Fitting a small binder to a plant HIT domain

The surface covered here belongs to a HIT domain-containing protein from Euphyllophyta, and consists of strands, adjoining loops and flanking helices. The binder is an 83-residue miniprotein with two helices and three strands. Every structure is computed, and every verdict on binding is a prediction from a modelled interface, not a measurement.

Target sequence: MFCWFFPLTVTHVLVCSKRVVPRFLDLTDEEVADVWATAKRVGAKIEPHYGASSLTFGIQDGVYAGQTVPHVHVHILPRKAGDFEIMDEVYDELDRKERELKKRLDSEAERKDRDREEMIAEASELRKLF

Starting binder: NERKRRRKLLIKALRKLAREILSEVEDYVPEEEDSDTEIEIEFEVDEDGNIVGANVYITEGNTVIIIILISKEFLEYLLRKLQ

Computed backbone of the complex, before any changes:
């Protein structure tokens, strides 16, 4: 029995479309259904796992909506009473996590540009840790 | 010594979390032989080498399908529970 009771709002899950597509509006109807069905299943798992009693689902589709990575993804944030004082804080949290994702991806791209062979070896070593 | 031990503990815990989430996504039968599904963990470290966050990537084939964003606070919680 491996249920984890965690502080609320400290963990955030993204569900990505299986096809790398930059915009939600470019998904097929079947892909939309798949993304949201997956988000629902993931949400059902993480809500009790984090001791939450609610979920926020969000898509930031397009650069001016805050999207930083050109691959459709759904934010899933477990929620419970008192986790944020006002609703705007939830949107700030979504924006912050989106920027963190971009920062991580930019760092990986810069390493590949400078040291391609070392990056290949390093990636192989990282996979062995998993 | 202690940093390496903490890192190993966190990797084990985060892989377990990822597998539990993955079992909900891949249908109800986790014993399905899926050689294309991988779990990768990337830790974020500050200038002093302290872990301040982690991302857990679940990849199917060559495509990331789930990302779990782990905060420093959650990593600290895990360490307290695992020690």
């Amino acid at each position: 029995m491996f249920c984890w009771f965690f502080p609320l709002t400290v963990t955030h899950v993204l569900v990505c479309s299986k096809r790398v597509v930059p915009r939600f509006l470019d998904l097929t109807d079947e892909e939309v259904a798949d993304v949201w069905a997956t988000a629902k299943r993931v949400g059902a798992k993480i809500e009790p796992h984090y001791g939450a009693s609610s979920l926020t689902f969000g898509i930031q589709d397009g650069v001016y909506a805050g999207q930083t990575v050109p691959h459709v993804h759904v934010h899933i944030l477990p929620r419970k009473a008192g986790d944020f004082e006002i609703m705007d804080e939830v949107y700030d949290e979504l924006d912050r996590k989106e920027r963190e994702l971009k920062k991580r991806l930019d760092s990986e791209a810069e390493r590949k540009d400078r040291d391609r062979e070392e990056m290949i070896a390093e990636a192989s070593e990282l996979r062995k840790l998993f | 010594n202690e940093r390496k031990r903490r890192r190993k503990l966190l990797i084990k815990a985060l892989r377990k979390l990822a597998r539990e989430i993955l079992s909900e996504v891949e249908d109800y039968v986790p014993e399905e032989e899926d050689s294309d599904t991988e779990i990768e963990i990337e830790f974020e470290v500050d200038e002093d080498g302290n872990i301040v966050g982690a991302n857990v990537y679940i990849t199917e084939g060559n495509t990331v399908i789930i990302i779990i964003l782990i905060s420093k606070e959650f990593l600290e919680y895990l360490l307290r529970k695992l020690q």

At the start, the binder's third strand pairs with the target's backbone at H12, L14 and C16. Each variant carries one or two swaps in the binder and is compared with the baseline, the best design so far.

L78I alters a leucine in the binder's second helix that rests on target W4. Computed binding holds level, and the baseline stays. The pose shifts and isoleucine finds no steady partner, so the original contact seems dispensable.

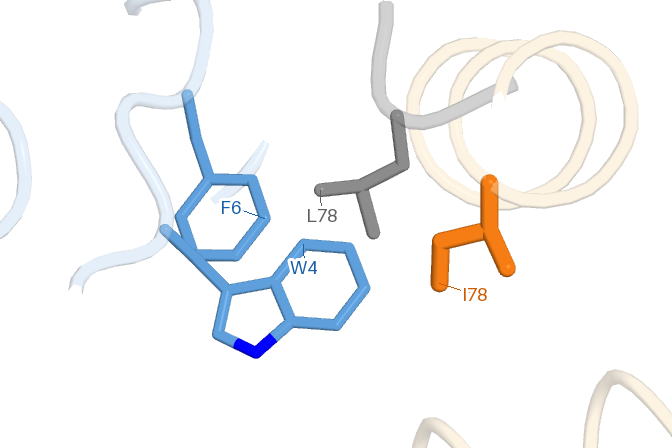
L78I beside target W4 and F6, with the old side chain gray, the new one orange and target residues blue. Throughout, dashed lines are the polar contacts of just the one model drawn; the text goes by what most predictions agree on, which may be fewer bonds.

E24T replaces a first-helix glutamate lying against target K45, while I41V trims a first-strand residue with no steady contact. The variant is about as likely to bind, by the model, and is set aside. Threonine meets target R41 and K45, and valine stays clear of the interface.

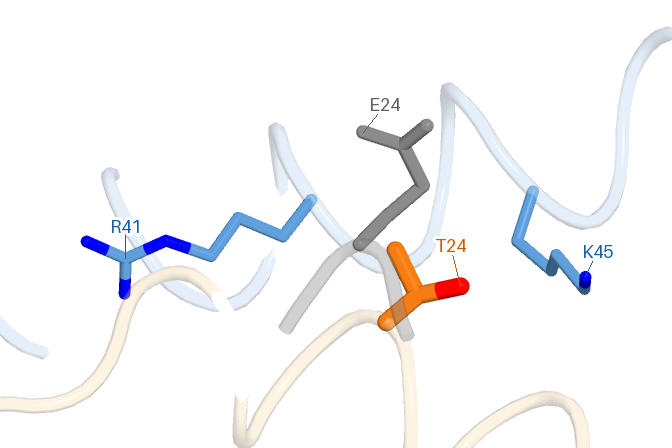
E24T with target R41 and K45.

K16R changes a first-helix lysine that grazes target F2 and W4, and I66E a third-strand isoleucine that brushes target V13, L14 and V42. Computed binding drops sharply, and the model cannot place the variant reliably. A charge among those nonpolar side chains is a plausible cause, though the swaps are not separated.

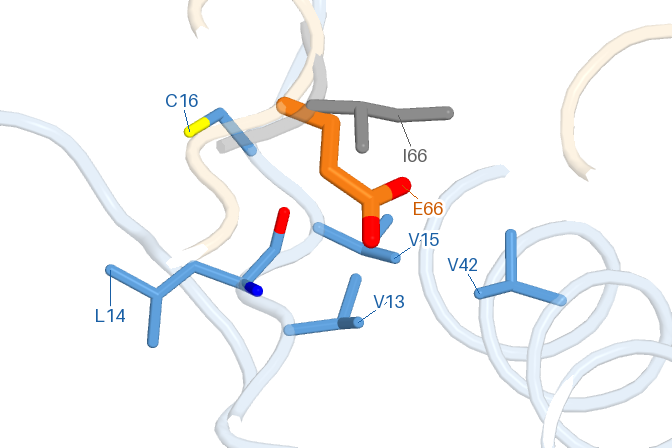
I66E, laid onto the earlier pose, with target V13, L14, V15, C16 and V42.

Y57D removes a second-strand tyrosine just reaching target R104 and E108, and I66F puts a ring on the isoleucine near target V13, L14 and V42. This variant is less likely to bind, by the model. Its pose is uncertain, so one can only suppose that aspartate repels E108 or that the ring fits poorly.

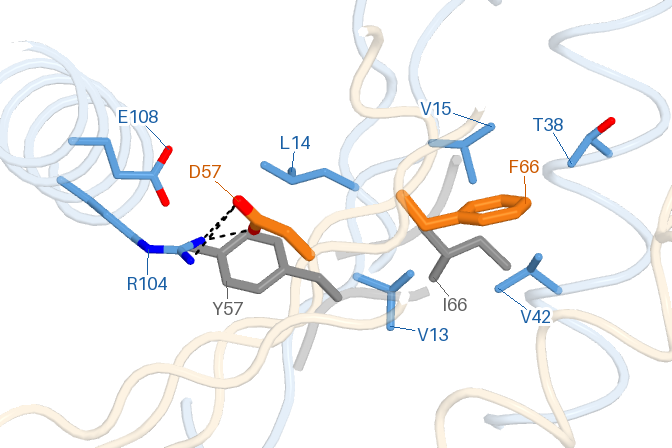
I66F and Y57D with target V13, L14, V15, T38, V42, R104 and E108.

E20L takes a first-helix glutamate at the fringe of target F2, W4, K45 and H49. Computed binding hardly moves, so the swap is dropped. Leucine settles against K45 and H49, but the added packing brings no evident benefit.

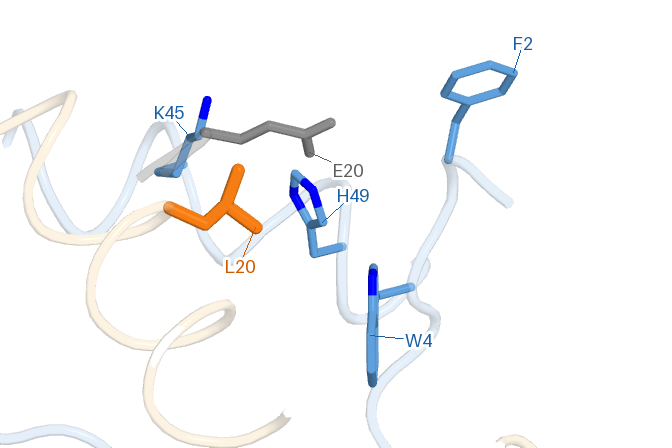
E20L with target F2, W4, K45 and H49.

D27F replaces a first-helix aspartate that has no steady partner. The model rates binding much the same, and the baseline stands. The ring also finds no lasting contact, which probably explains its lack of effect.

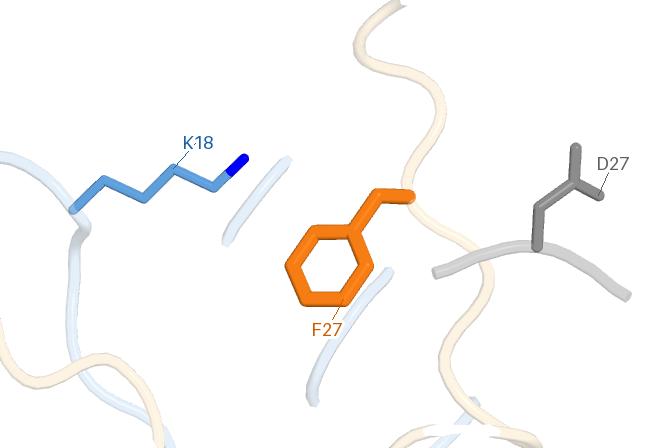
D27F near target K18, with the old binder laid onto the new pose.

V64T alters a third-strand valine in faint contact with target C16, S17 and H71. Computed binding goes up greatly, and this becomes the baseline. The pose shifts, bringing threonine against target T38. Binder E42 gains a salt bridge to target K112, while binder E60 loses one to target K18. Threonine keeps valine's branched shape but adds a hydroxyl, which may suit the polar T38, although the whole rearrangement could contribute.

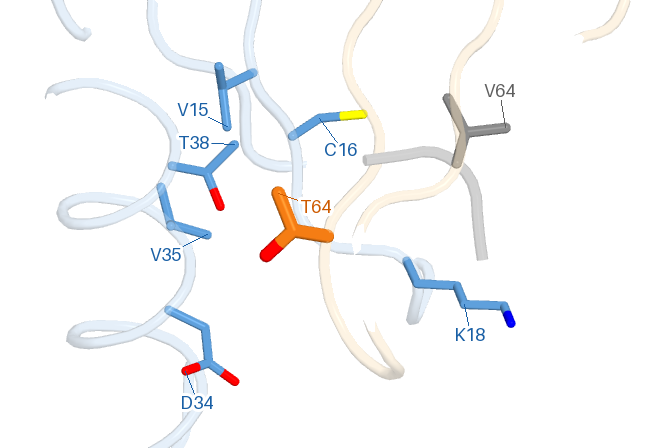
V64T with target V15, C16, K18, D34, V35 and T38, the old binder laid onto the new pose.

E42V removes that first-strand glutamate, which pairs with target K112 but also lies near the like charge of target E108. With it comes G61P, at a loop glycine without steady contact. The variant is more likely to bind, by the model, and both swaps are kept. Valine rests on E108, binder N55 and Y57 gain hydrogen bonds to it, and proline skims target K18. Relief of repulsion may outweigh the lost salt bridge, or proline may stiffen the loop.

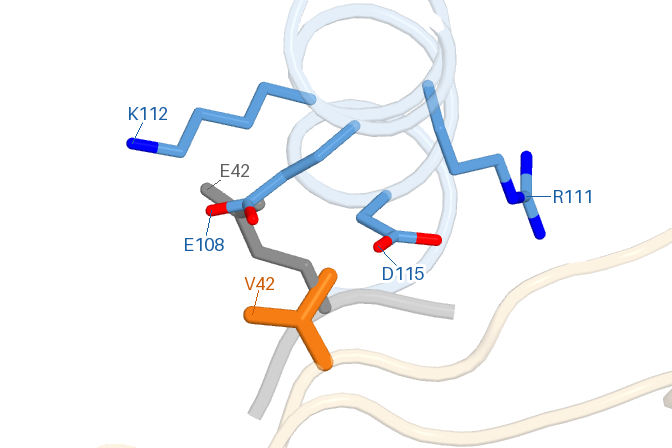
E42V with target E108, R111, K112 and D115.

E44T shortens a first-strand residue that touches target R104 and hydrogen-bonds to target S107. E60Q neutralizes a second-strand residue that now forms a salt bridge with target R41 and a backbone hydrogen bond with target K18. Computed binding is essentially unchanged, and neither is retained. Threonine only brushes R104, while glutamine keeps the K18 bond and hydrogen-bonds to R41, suggesting that the charge is optional.

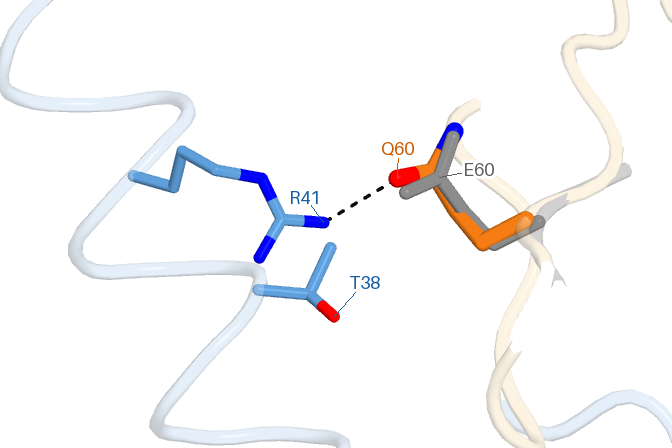
E60Q with target T38 and R41.

N62L replaces a loop asparagine that touches target D34 and hydrogen-bonds to target T38 and, through backbone, K18. I67R replaces a third-strand isoleucine lying over target L14 and C16. By the model, the variant is far less likely to bind. The backbone bonds survive, but leucine cannot bond to T38, and arginine leaves C16 to lie against target L14 and L105. The lost hydrogen bond, a charge among leucines, or both may be responsible.

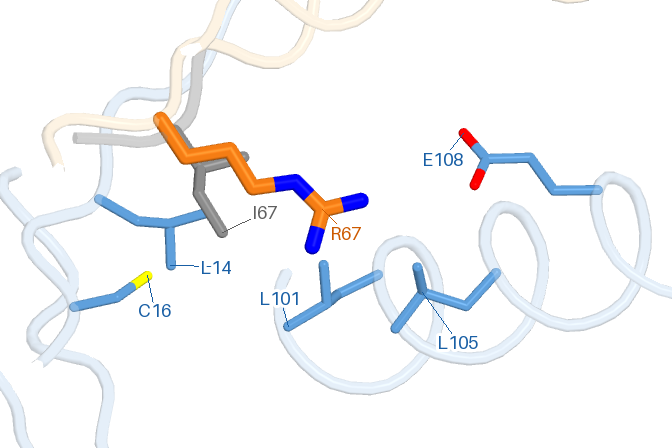
I67R with target L14, C16, L101, L105 and E108.

L69F enlarges a third-strand leucine nestled against target H12, L101 and R104. S71V replaces the nearby loop serine that hydrogen-bonds to the backbone of target V10. Computed binding goes down steeply. Phenylalanine additionally reaches target L14 and L105, but valine loses the bonds to V10. Releasing this end of the strand could be the cost, as could crowding by the ring.

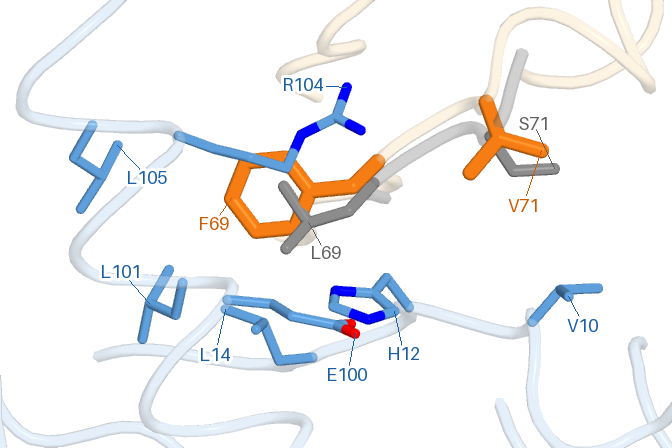
L69F and S71V with target V10, H12, L14, E100, L101, R104 and L105.

Y57Q replaces the tyrosine now lying against and hydrogen-bonded to target E108, and E60D shortens the glutamate paired with target R41. The variant is much less likely to bind, by the model. Aspartate keeps the salt bridge, but glutamine turns to target L129, and binder N55 loses its bonds to target R104 and E108. Disruption around E108 seems the likelier cause, though neither swap is tested alone.

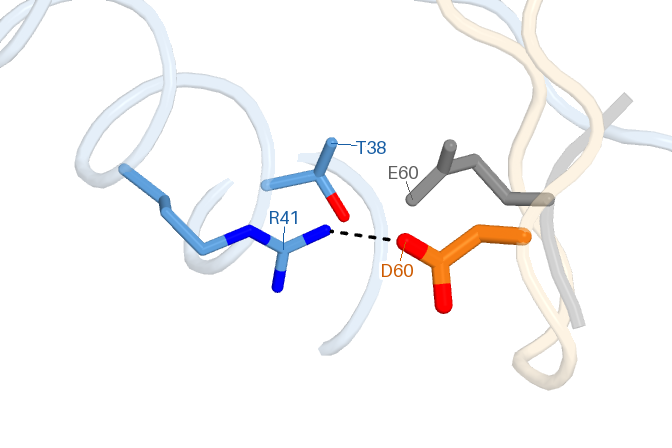
E60D with target T38 and R41.

L17M alters a first-helix contact with target W4, and F74I a second-helix contact with target F6, V10 and T11. Computed binding stays about level, leaving the baseline in place. Both new residues keep nonpolar contacts. Binder S71 loses its bonds to V10 without clear penalty, so that loss alone may not explain the drop with L69F and S71V.

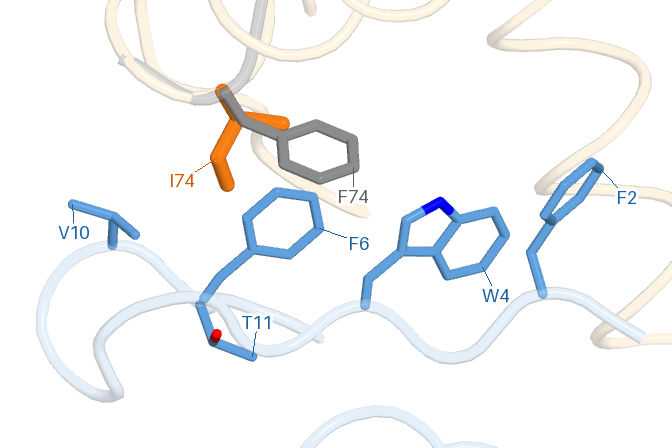
F74I with target F2, W4, F6, V10 and T11.

E73Q neutralizes a second-helix glutamate at the edge of target V10. The model sees no real difference, and the swap is left out. Glutamine has no steady contact, as suits a peripheral position.

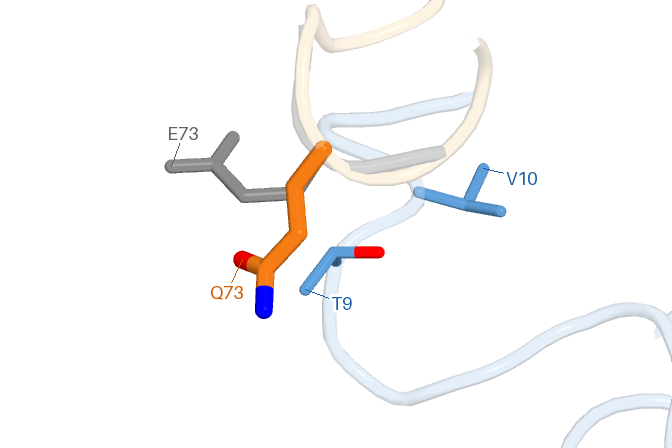
E73Q with target T9 and V10.

E20G strips a side chain that grazes target F2 and K45, while V45I enlarges a first-strand residue just reaching target R111. Computed binding is flat, and the baseline holds. Both positions remain marginal, and position 20 appears to tolerate very different residues.

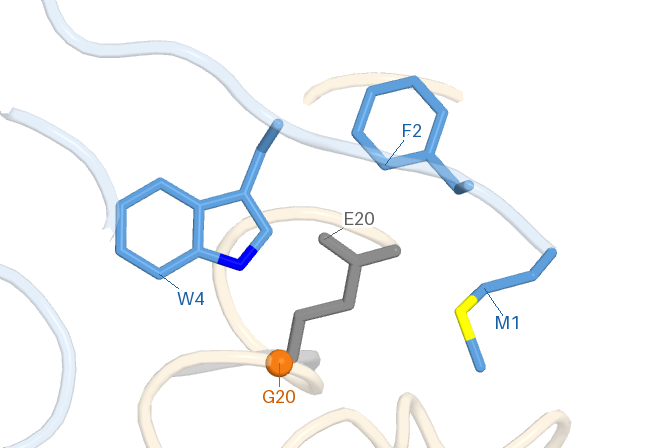
E20G with target M1, F2 and W4.

E60L removes the glutamate bridging to target R41, and L82A trims a second-helix leucine with no steady contact. Computed binding goes up, and both enter the baseline. Leucine keeps the backbone bond to target K18. Binder D27 now pairs with R41, and binder Y28 hydrogen-bonds to target D34. Freeing R41 may let the first helix settle closer, but a contribution from L82A cannot be excluded.

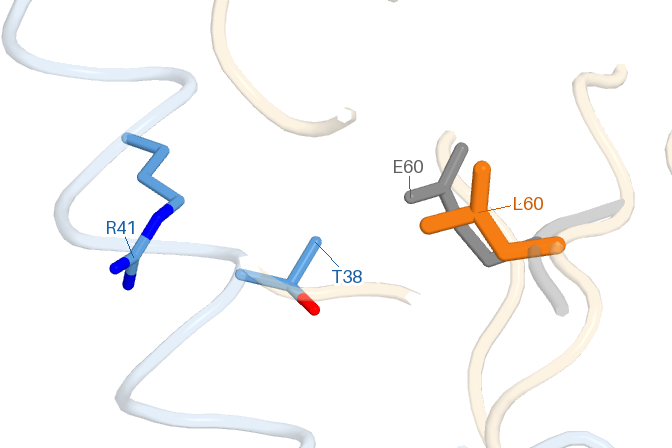
E60L with target T38 and R41.

I66L moves the branch point of a side chain now seated against target T38 and V42. The variant is less likely to bind, by the model, and is discarded. Leucine keeps V42 but loses T38, and the new bonds from binder D27 and Y28 disappear. Together with the glutamate and phenylalanine variants, this suggests a site suited to isoleucine's shape as well as its hydrophobicity.

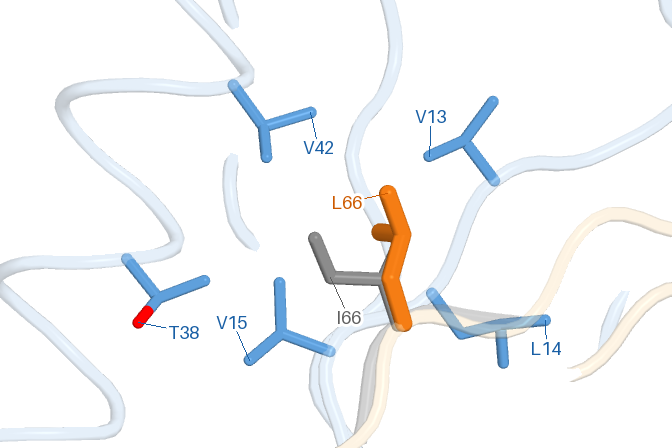
I66L with target V13, L14, V15, T38 and V42.

The best design carries E42V, E60L, G61P, V64T and L82A. It has a confidently modelled interface and is far more likely to bind than the start, by the model.

Final binder: NERKRRRKLLIKALRKLAREILSEVEDYVPEEEDSDTEIEIVFEVDEDGNIVGANVYITLPNTTIIIILISKEFLEYLLRKAQ

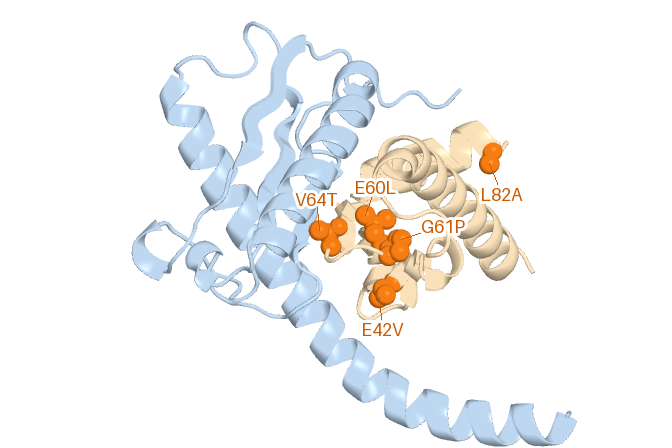
The final complex, with the target pale blue, the binder pale orange and side chains that differ from the start as orange spheres.

The predictions favor a binder strand that pairs with target H12, L14 and C16 and presents aliphatic side chains at 65, 66, 67 and 69, with isoleucine at 66. The best-supported single choice is threonine at 64, which in the final model hydrogen-bonds to target T38, as does binder N62. On the evidence of paired swaps, target E108 suits an uncharged neighbor at 42 and hydrogen bonds from binder N55 and Y57. Target R41 can be served by binder D27, leaving position 60 nonpolar. Binder 17, 74 and 78 cover the aromatic loop around target W4 and tolerate some hydrophobic substitution. The predictions argue against charges or bulky rings in the middle of the pairing strand, acids beside E108, and added contacts that come at the expense of a close fit.